# Editing a nanobody against a universal stress protein

Target, a universal stress protein from Nitrospirota: MYKRILVAFDGSRYSNKAVKEAVDLAKVSGAELLIVTAVDITDEFESQAPGLTDKMTEKAKKLLDKVTKKIAAVNIKINGEVHVGDPFDVIVNIAKRKKADLIVMGSHGRTGIVRLLMGSVAARVIGHAPCNVLIVKP

Starting nanobody: EVQLVESGGGLVQPGGSLRLSCAASGGTSTRPLWGWFRQAPGKEREFVAAIGSNLDVTAYADSVKGRFTISADNSKNTAYLQMNSLKPEDTAVYYCAKKRSVSYDDWGQGTLVTVSS

This is the structural model for those sequences.
């Protein structure tokens, strides 16, 4: 079945549910799980505060460490990665590079505008992903 | 076009507290990265705090860690900086900034905070 599942994680209730679904799929299929988080910061913010990207990356790594430890009792191979960049680009590029055969993500992100059917990141990933995409609804 | 207006600055004694607000008006962004920066007289602008609501991630300059807390209310398009245990070294003009797009940010005009005994 699936061998490598990528799940996009941004700390939102949507992405937390996506992680739960991805864990269940990985257990059933024997797949590895890769949890990916994007640090979405501009060059201008970074230029005004040297080291800001590193600080935000470190916080994101701690958030990922909490999530992976919470599910570490599950007998599956789990890795988390933090990448700097636009969430869409990060998700699609990492899926290609790591040869993911499924992307799992929530329908909305942290800022989710609830009356929209789907957030802009999810819609763009569906259109450009190198593999199947599973959208987890709230 | 987004306009950022800082408020809440003023004169306070060492050890005191202030709460700064930054209200955004005009255009709406779906990427609410907020930052607070400050500039003391004769010095370069320096980073104070940032919050990326995409990840519920915060970052602080070492000089303010444990004393300042950044937060945001996206329904009000407003960011806050709670400043406790203020020191004379915290005297500066405080600026807020907001990520507008992948490549562009907006900046406010600043609010003065003076900490003196």
């Amino acid at each position: 079945m699936y061998k490598r599942i990528l799940v996009a994680f941004d700390g939102s209730r949507y992405s937390n549910k996506a992680v739960k679904e991805a864990v269940d799929l990985a257990k059933v299929s024997g797949a590895e799980l890769l949890i990916v988080t994007a640090v979405d910061i501009t060059d201008e913010f970074e230029s005004q505060a040297p080291g800001l990207t590193d600080k935000m990356t470190e916080k994101a790594k701690k958030l990922l460490d909490k999530v992976t430890k919470k599910i570490a009792a599950v007998n599956i191979k789990i890795n988390g990665e933090v990448h700097v960049g636009d969430p869409f680009d990060v998700i699609v590029n990492i899926a290609k590079r790591k040869k993911a055969d499924l992307i799992v993500m929530g329908s909305h992100g942290r800022t989710g505008i609830v009356r929209l059917l789907m957030g802009s990141v999810a819609a763009r990933v569906i259109g450009h992903a190198p593999c199947n995409v599973l959208i987890v609804k709230p | 076009e987004v306009q950022l207006v800082e408020s809440g600055g003023g004169l306070v004694q060492p050890g005191g507290s202030l709460r700064l607000s930054c209200a955004a008006s005009g255009g709406t962004s779906t990427r609410p990265l907020w930052g607070w920066f400050r500039q003391a007289p004769g010095k370069e602008r320096e980073f104070v705090a940032a919050i990326g609501s995409n990840l519920d991630v915060t970052a602080y300059a070492d000089s303010v860690k444990g004393r300042f807390t950044i937060s945001a209310d996206n329904s009000k398009n407003t960011a806050y900086l709670q400043m406790n245990s203020l020191k004379p070294e915290d005297t500066a003009v405080y600026y807020c900034a907001k990520k507008r797009s992948v490549s562009y940010d907006d900046w406010g005009q600043g609010t003065l905070v003076t900490v003196s005994s």

The site combines a helical surface (Phe45, Leu52, Lys55, Met56, Lys59) with loops carrying Asp40, Thr42, Asp86, Arg110 and Thr111. Every structure and binding outcome here is a prediction, with no measurement behind it.

Each mutant is compared with the template, the best design so far. Edited positions belong to the nanobody and are numbered sequentially, not by an antibody scheme.

## p.Leu33Trp/p.Asp105Tyr

Problem: What do aromatic rings in CDR1 and CDR3 do?

Solution: Computed binding drops sharply, and no reliable complex emerges. In the template, Leu33 nestles against target Ile41, Phe45 and Met56, while Asp105 hydrogen-bonds to target Thr42. Either ring may be too bulky.

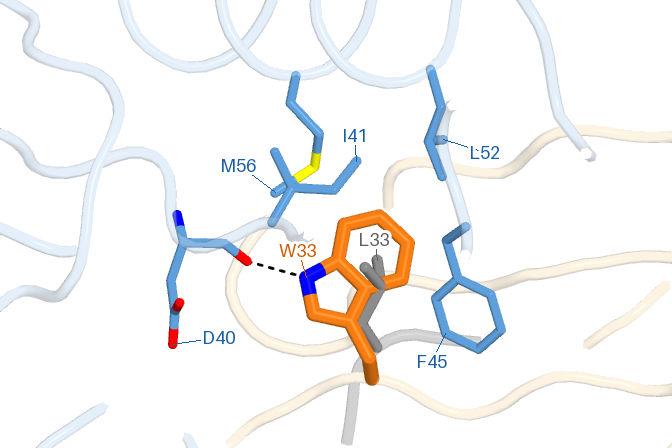
The p.Leu33Trp edit near target Ile41, Phe45 and Met56, with the old side chain gray, the new one orange and target residues blue. Throughout, dashed lines are the polar contacts of just the one model drawn; the text follows the consensus of the predictions, so the two can differ.

## p.Ser53Glu/p.Asp105Leu

Problem: How does moving a negative charge from CDR3 to CDR2 fare?

Solution: Predicted binding is about level. Glu53 keeps serine's backbone hydrogen bond to target Arg110. Leu105 removes a like charge beside target Glu44 but gives up the hydrogen bond to Thr42, possibly an even trade.

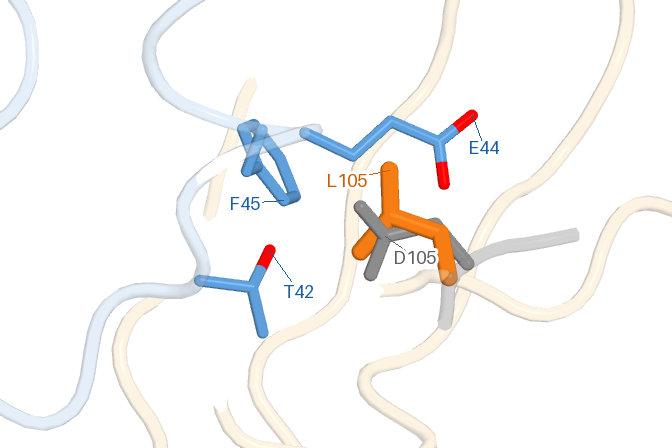
The p.Asp105Leu edit beside target Thr42, Glu44 and Phe45.

## p.Gly35Lys/p.Leu55Gln

Problem: What follows from long polar side chains in CDR1 and CDR2?

Solution: This is a far poorer predicted binder, with no dependable pose. Gly35 lies at the edge of target Phe45, where lysine may not fit. Glutamine also makes position 55 polar, where leucine rests against target Asp10 and Thr37.

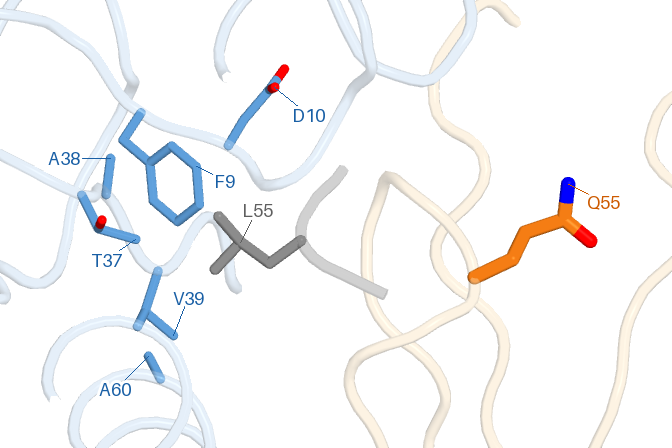
The p.Leu55Gln edit, laid onto the template's pose, near target Asp10 and Thr37.

## p.Arg31Tyr/p.Leu33Lys/p.Val102Ile

Problem: What if CDR1's positive charge shifts and a CDR3 side chain grows?

Solution: The mutant badly underperforms in silico and cannot be placed with confidence. Tyrosine cannot form Arg31's salt bridges to target Asp40 and Asp86, and Lys33 would bring charge to a hydrophobic patch. Either could outweigh the edit at peripheral Val102.

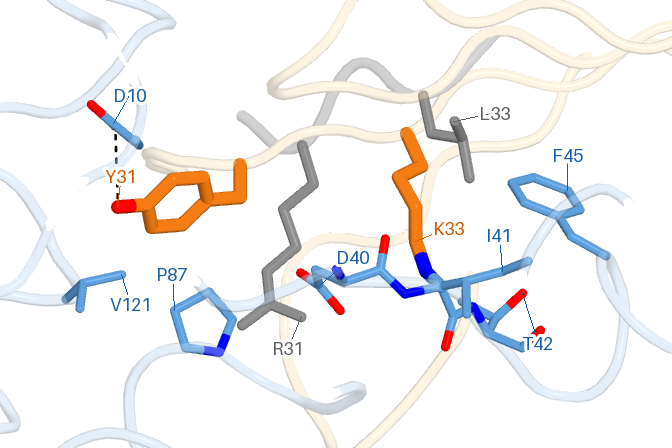
The p.Leu33Lys and p.Arg31Tyr edits near target Asp40, Ile41 and Phe45.

## p.Leu33Phe/p.Leu55Gln/p.Ser101Gly

Problem: How does the nanobody respond to replacing two leucines and a serine?

Solution: By the model, it is much less likely to bind, and its pose is uncertain. Ser101 only grazes target Thr42, so suspicion falls on the leucines. Phe33 may crowd target Phe45, though Gln55 is an equally plausible cause.

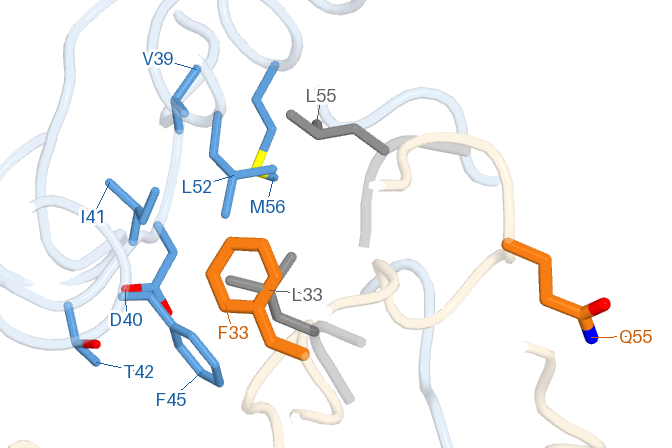
The p.Leu33Phe and p.Leu55Gln edits, with target Ile41, Phe45 and Met56.

## p.Val102Ser/p.Asp105Asn

Problem: What do two neutral polar residues bring to CDR3?

Solution: Computed binding goes up, and this mutant becomes the template. Asn105 keeps the hydrogen bond to target Thr42 and bonds to Glu44, which aspartate probably repelled. Ser102, replacing a barely engaged valine, makes a backbone hydrogen bond with target Asp43. Either edit may contribute.

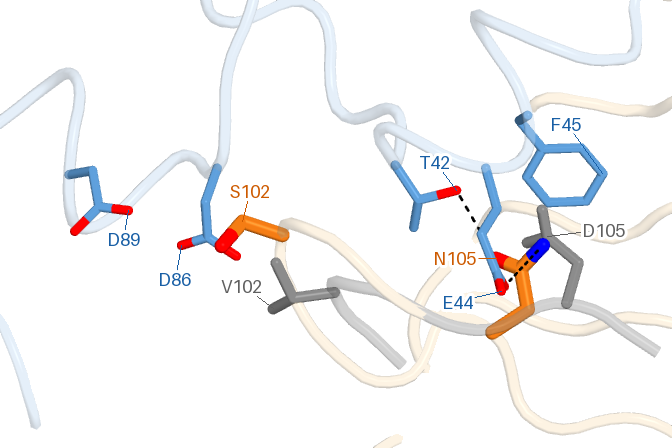
The p.Asp105Asn and p.Val102Ser edits near target Thr42, Glu44 and Asp86.

## p.Thr30Ile/p.Gly35Arg

Problem: How do isoleucine and arginine suit CDR1?

Solution: Predicted binding falls steeply, leaving no trustworthy pose. Thr30 bonds to target Thr111 through its backbone, which isoleucine could also do. Arg35 is the likelier culprit, again putting a long, charged side chain near target Phe45.

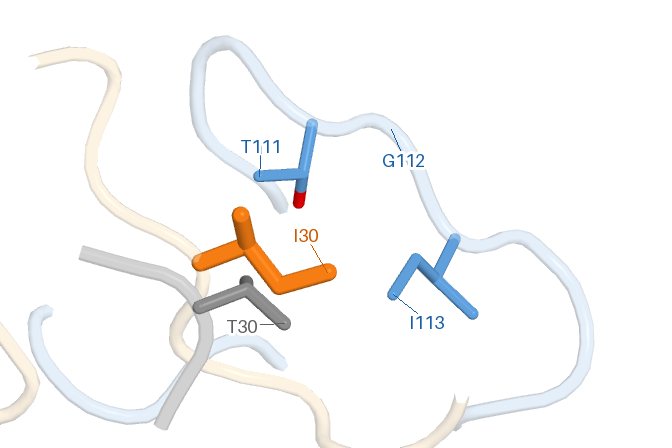
The p.Thr30Ile edit beside target Thr111, Gly112 and Ile113.

## p.Ala97Val/p.Tyr104Thr

Problem: What happens when one CDR3 residue grows and another shrinks?

Solution: The mutant matches the template in silico. Val97 touches target Phe45 as alanine does. Thr104 gives up tyrosine's contact with target Glu44, suggesting that this contact is dispensable.

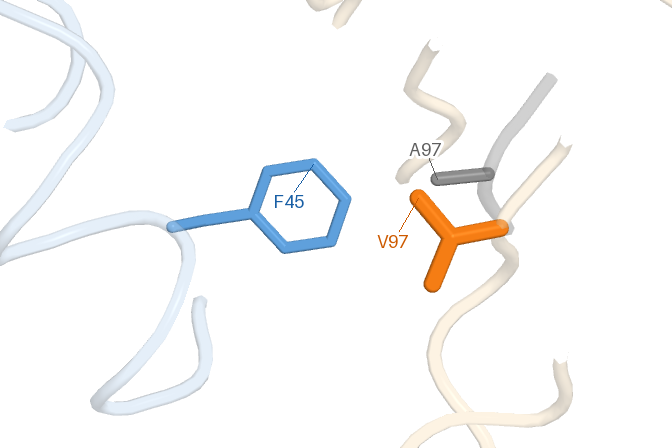
The p.Ala97Val edit beside target Phe45.

## p.Thr30Asp/p.Gly52Glu/p.Lys99Gln

Problem: What comes of making all three CDRs more negative?

Solution: The result is a better predicted binder and the new template. Asp30 keeps the backbone bond to target Thr111, touches Ile113 and hydrogen-bonds to Ser120. Glu52 lies against target Met56, which glycine hardly reaches. Gln99 trades lysine's salt bridges to target Asp40 and Asp86 for a hydrogen bond to Asp40.

Elsewhere, nanobody Arg45 pairs with target Glu44, and the CDR2 backbone bonds to target Lys55 and Lys59. The gain cannot be assigned to one edit.

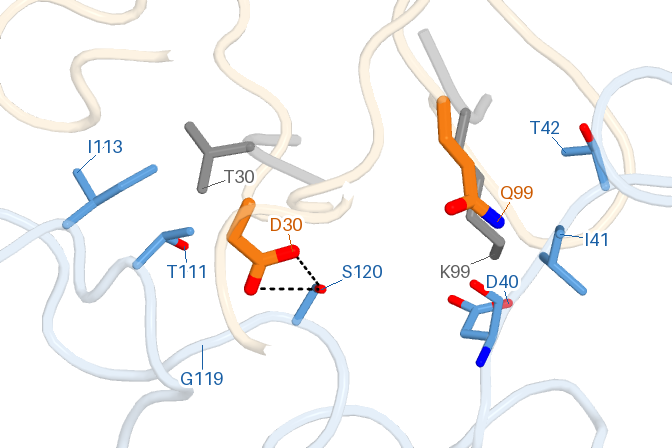
The p.Lys99Gln and p.Thr30Asp edits near target Asp40, Thr111 and Ser120.

## p.Trp34Ile/p.Tyr104Asn

Problem: Does replacing two aromatic residues matter?

Solution: Computed binding holds steady. Before and after, position 34 merely brushes target Phe45 and position 104 brushes Thr42, so neither ring seems to carry the interface.

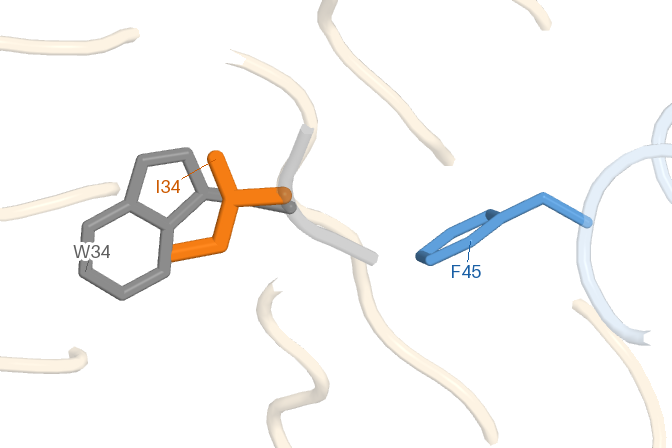
The p.Trp34Ile edit near target Phe45.

## p.Ala50Trp/p.Leu55Tyr

Problem: How does CDR2 fare with two large rings?

Solution: It yields a much poorer predicted binder. Trp50 meets target Ala49 and Leu52 instead of alanine's partner, Phe45. Tyr55 reaches target Thr37, Ala60 and Leu63 but loses leucine's Met56 contact and backbone bond to Lys59. Nanobody Phe47, Val57 and Ala59 also lose contacts, suggesting that the added bulk disturbs the fit along the helical surface.

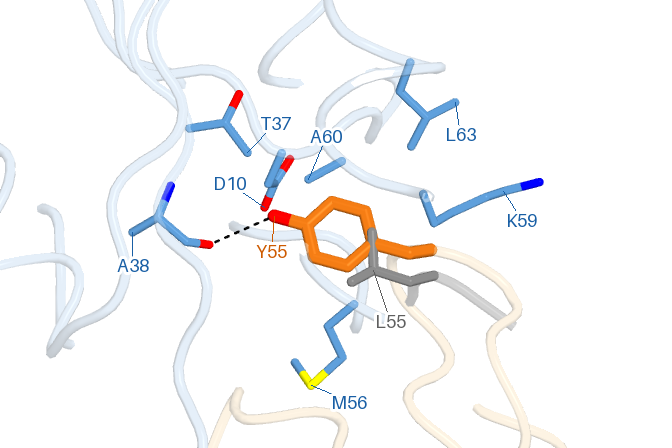
The p.Leu55Tyr edit among target Thr37, Lys59, Ala60 and Leu63.

## p.Ser53Asn/p.Leu55Phe/p.Ser102Asn

Problem: What do two asparagines and a phenylalanine change?

Solution: The mutant is about as likely to bind, by the model. Phe55 occupies much the same spot as Tyr55, hinting that Trp50 or tyrosine's hydroxyl caused the previous drop. Asn53 stays peripheral. Asn102 swaps serine's hydrogen bonds to target Asp40 and Asp86 for bonds to Asp89 and the Asp43 backbone.

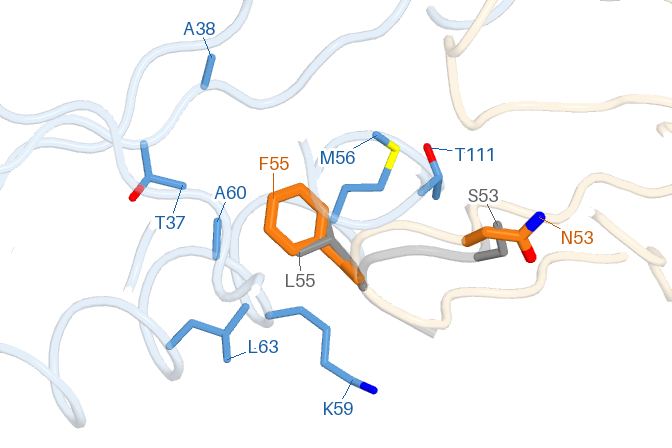
The p.Leu55Phe and p.Ser53Asn edits near target Lys59, Leu63 and Thr111.

## p.Ala50Leu/p.Asn105Arg

Problem: What is the effect of longer side chains at 50 and 105?

Solution: Computed binding goes down. Arg105 forms a salt bridge with target Glu44, but asparagine's bond to Thr42 disappears, as does nanobody Arg45's bridge to Glu44. Leu50 adds contact with target Leu52 while nanobody Ala59 loses it. The new contacts seem to displace existing ones.

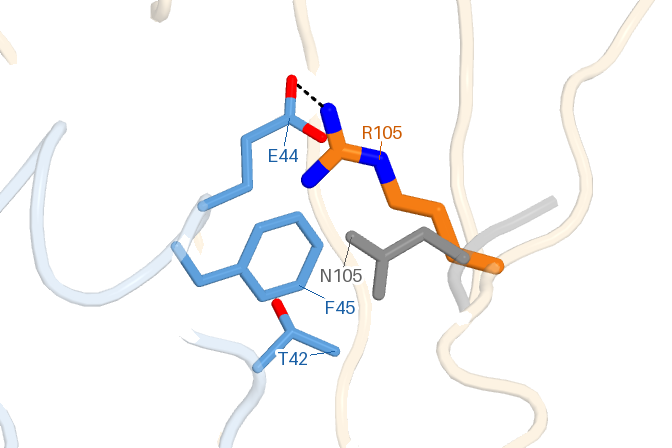
The p.Asn105Arg edit beside target Thr42, Glu44 and Phe45.

## p.Leu33Val/p.Ser53Asp/p.Ser101Tyr

Problem: How do valine, aspartate and tyrosine work together?

Solution: In silico, it is a draw. Val33 keeps leucine's contact with target Phe45 and exchanges Ile41 for Met56, so a smaller aliphatic residue appears to fit. Asp53, like serine, finds no lasting partner. Tyr101 gains a hydrogen bond to target Ser120, while nanobody Ser102 loses its bond to Asp40.

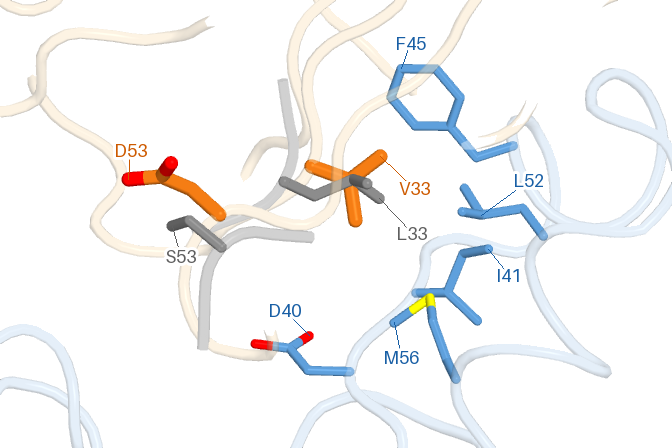
The p.Leu33Val and p.Ser53Asp edits, with target Ile41, Phe45 and Met56.

## p.Asp30Glu/p.Ala97Thr

Problem: What does a little extra size at 30 and 97 do?

Solution: Predicted binding is essentially unchanged. Glu30 retains aspartate's contacts and also reaches target Gly119 and the Ser120 backbone. Thr97 sits closer to target Phe45. The loss of nanobody Asn105's bond to Glu44 may offset these additions.

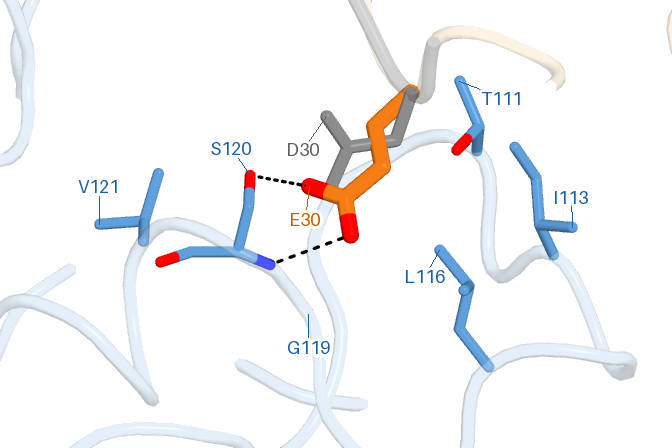
The p.Asp30Glu edit near target Thr111, Ile113, Gly119 and Ser120.

## p.Arg31Lys/p.Asp56Glu

Problem: Do two charge-preserving edits make a difference?

Solution: This mutant outperforms the template in silico and replaces it. Lys31 keeps the salt bridge to target Asp40, drops the one to Asp86 and avoids arginine's close approach to target Arg124. Glu56, like aspartate, only skims target Lys59. Reduced repulsion may help, but that approach also vanishes in p.Ser53Glu/p.Asp105Leu without a gain, so the explanation is incomplete.

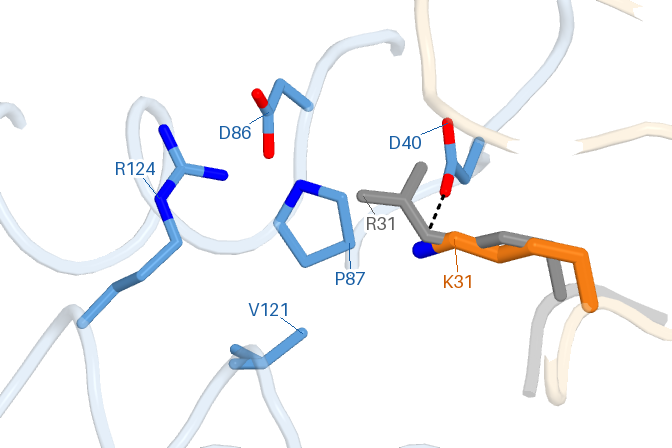
The p.Arg31Lys edit near target Asp40, Asp86 and Arg124.

## p.Ser103Gly/p.Asn105Asp

Problem: What happens when aspartate returns to 105 alongside a glycine?

Solution: The mutant is a poorer predicted binder. Asp105 still bonds to target Thr42 but not to Glu44, consistent with two acids suiting each other poorly. Gly103 stays as peripheral as serine, though it could loosen the loop.

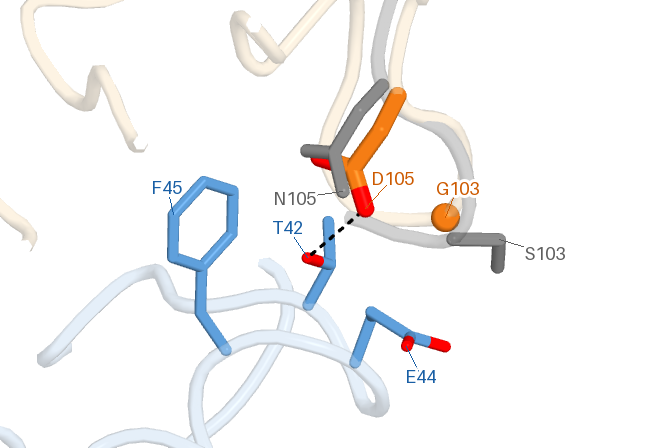
The p.Asn105Asp and p.Ser103Gly edits near target Thr42, Glu44 and Phe45.

## The final design

The best design carries p.Thr30Asp/p.Arg31Lys/p.Gly52Glu/p.Asp56Glu/p.Lys99Gln/p.Val102Ser/p.Asp105Asn. It is a far better predicted binder than the start, with a moderately confident modelled interface.

Final sequence: EVQLVESGGGLVQPGGSLRLSCAASGGTSDKPLWGWFRQAPGKEREFVAAIESNLEVTAYADSVKGRFTISADNSKNTAYLQMNSLKPEDTAVYYCAKQRSSSYNDWGQGTLVTVSS

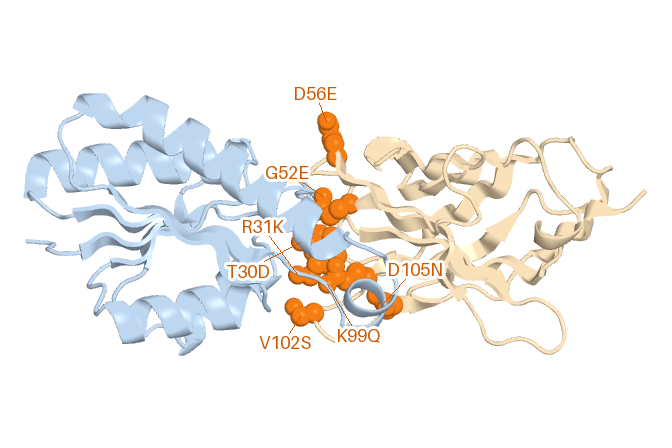
The final complex, with the target pale blue, the nanobody pale orange and side chains that differ from the start as orange spheres.

## What this target wants

The predictions favor a compact hydrophobic surface around target Phe45, supplied by nanobody Leu33, Phe37 and Ala50, with Phe47 alongside. Position 33 tolerates valine, and 35 is best left as glycine. Along target Lys55, Met56 and Lys59, the model favors nonpolar residues at nanobody 55 (leucine or phenylalanine) and 57, with glutamate at 52 reaching Met56.

Facing target Asp40, Thr42, Glu44 and Asp86, it prefers lysine at nanobody 31 and neutral hydrogen-bonding residues in CDR3: Gln99, Ser102 and Asn105. Either acidic residue suits position 30, beside target Thr111.

Because edits always come in groups, the warnings are inferences. The predictions argue against rings or charge at 33, long basic residues at 35, bulk at 50, glutamine at 55 and charge at 105.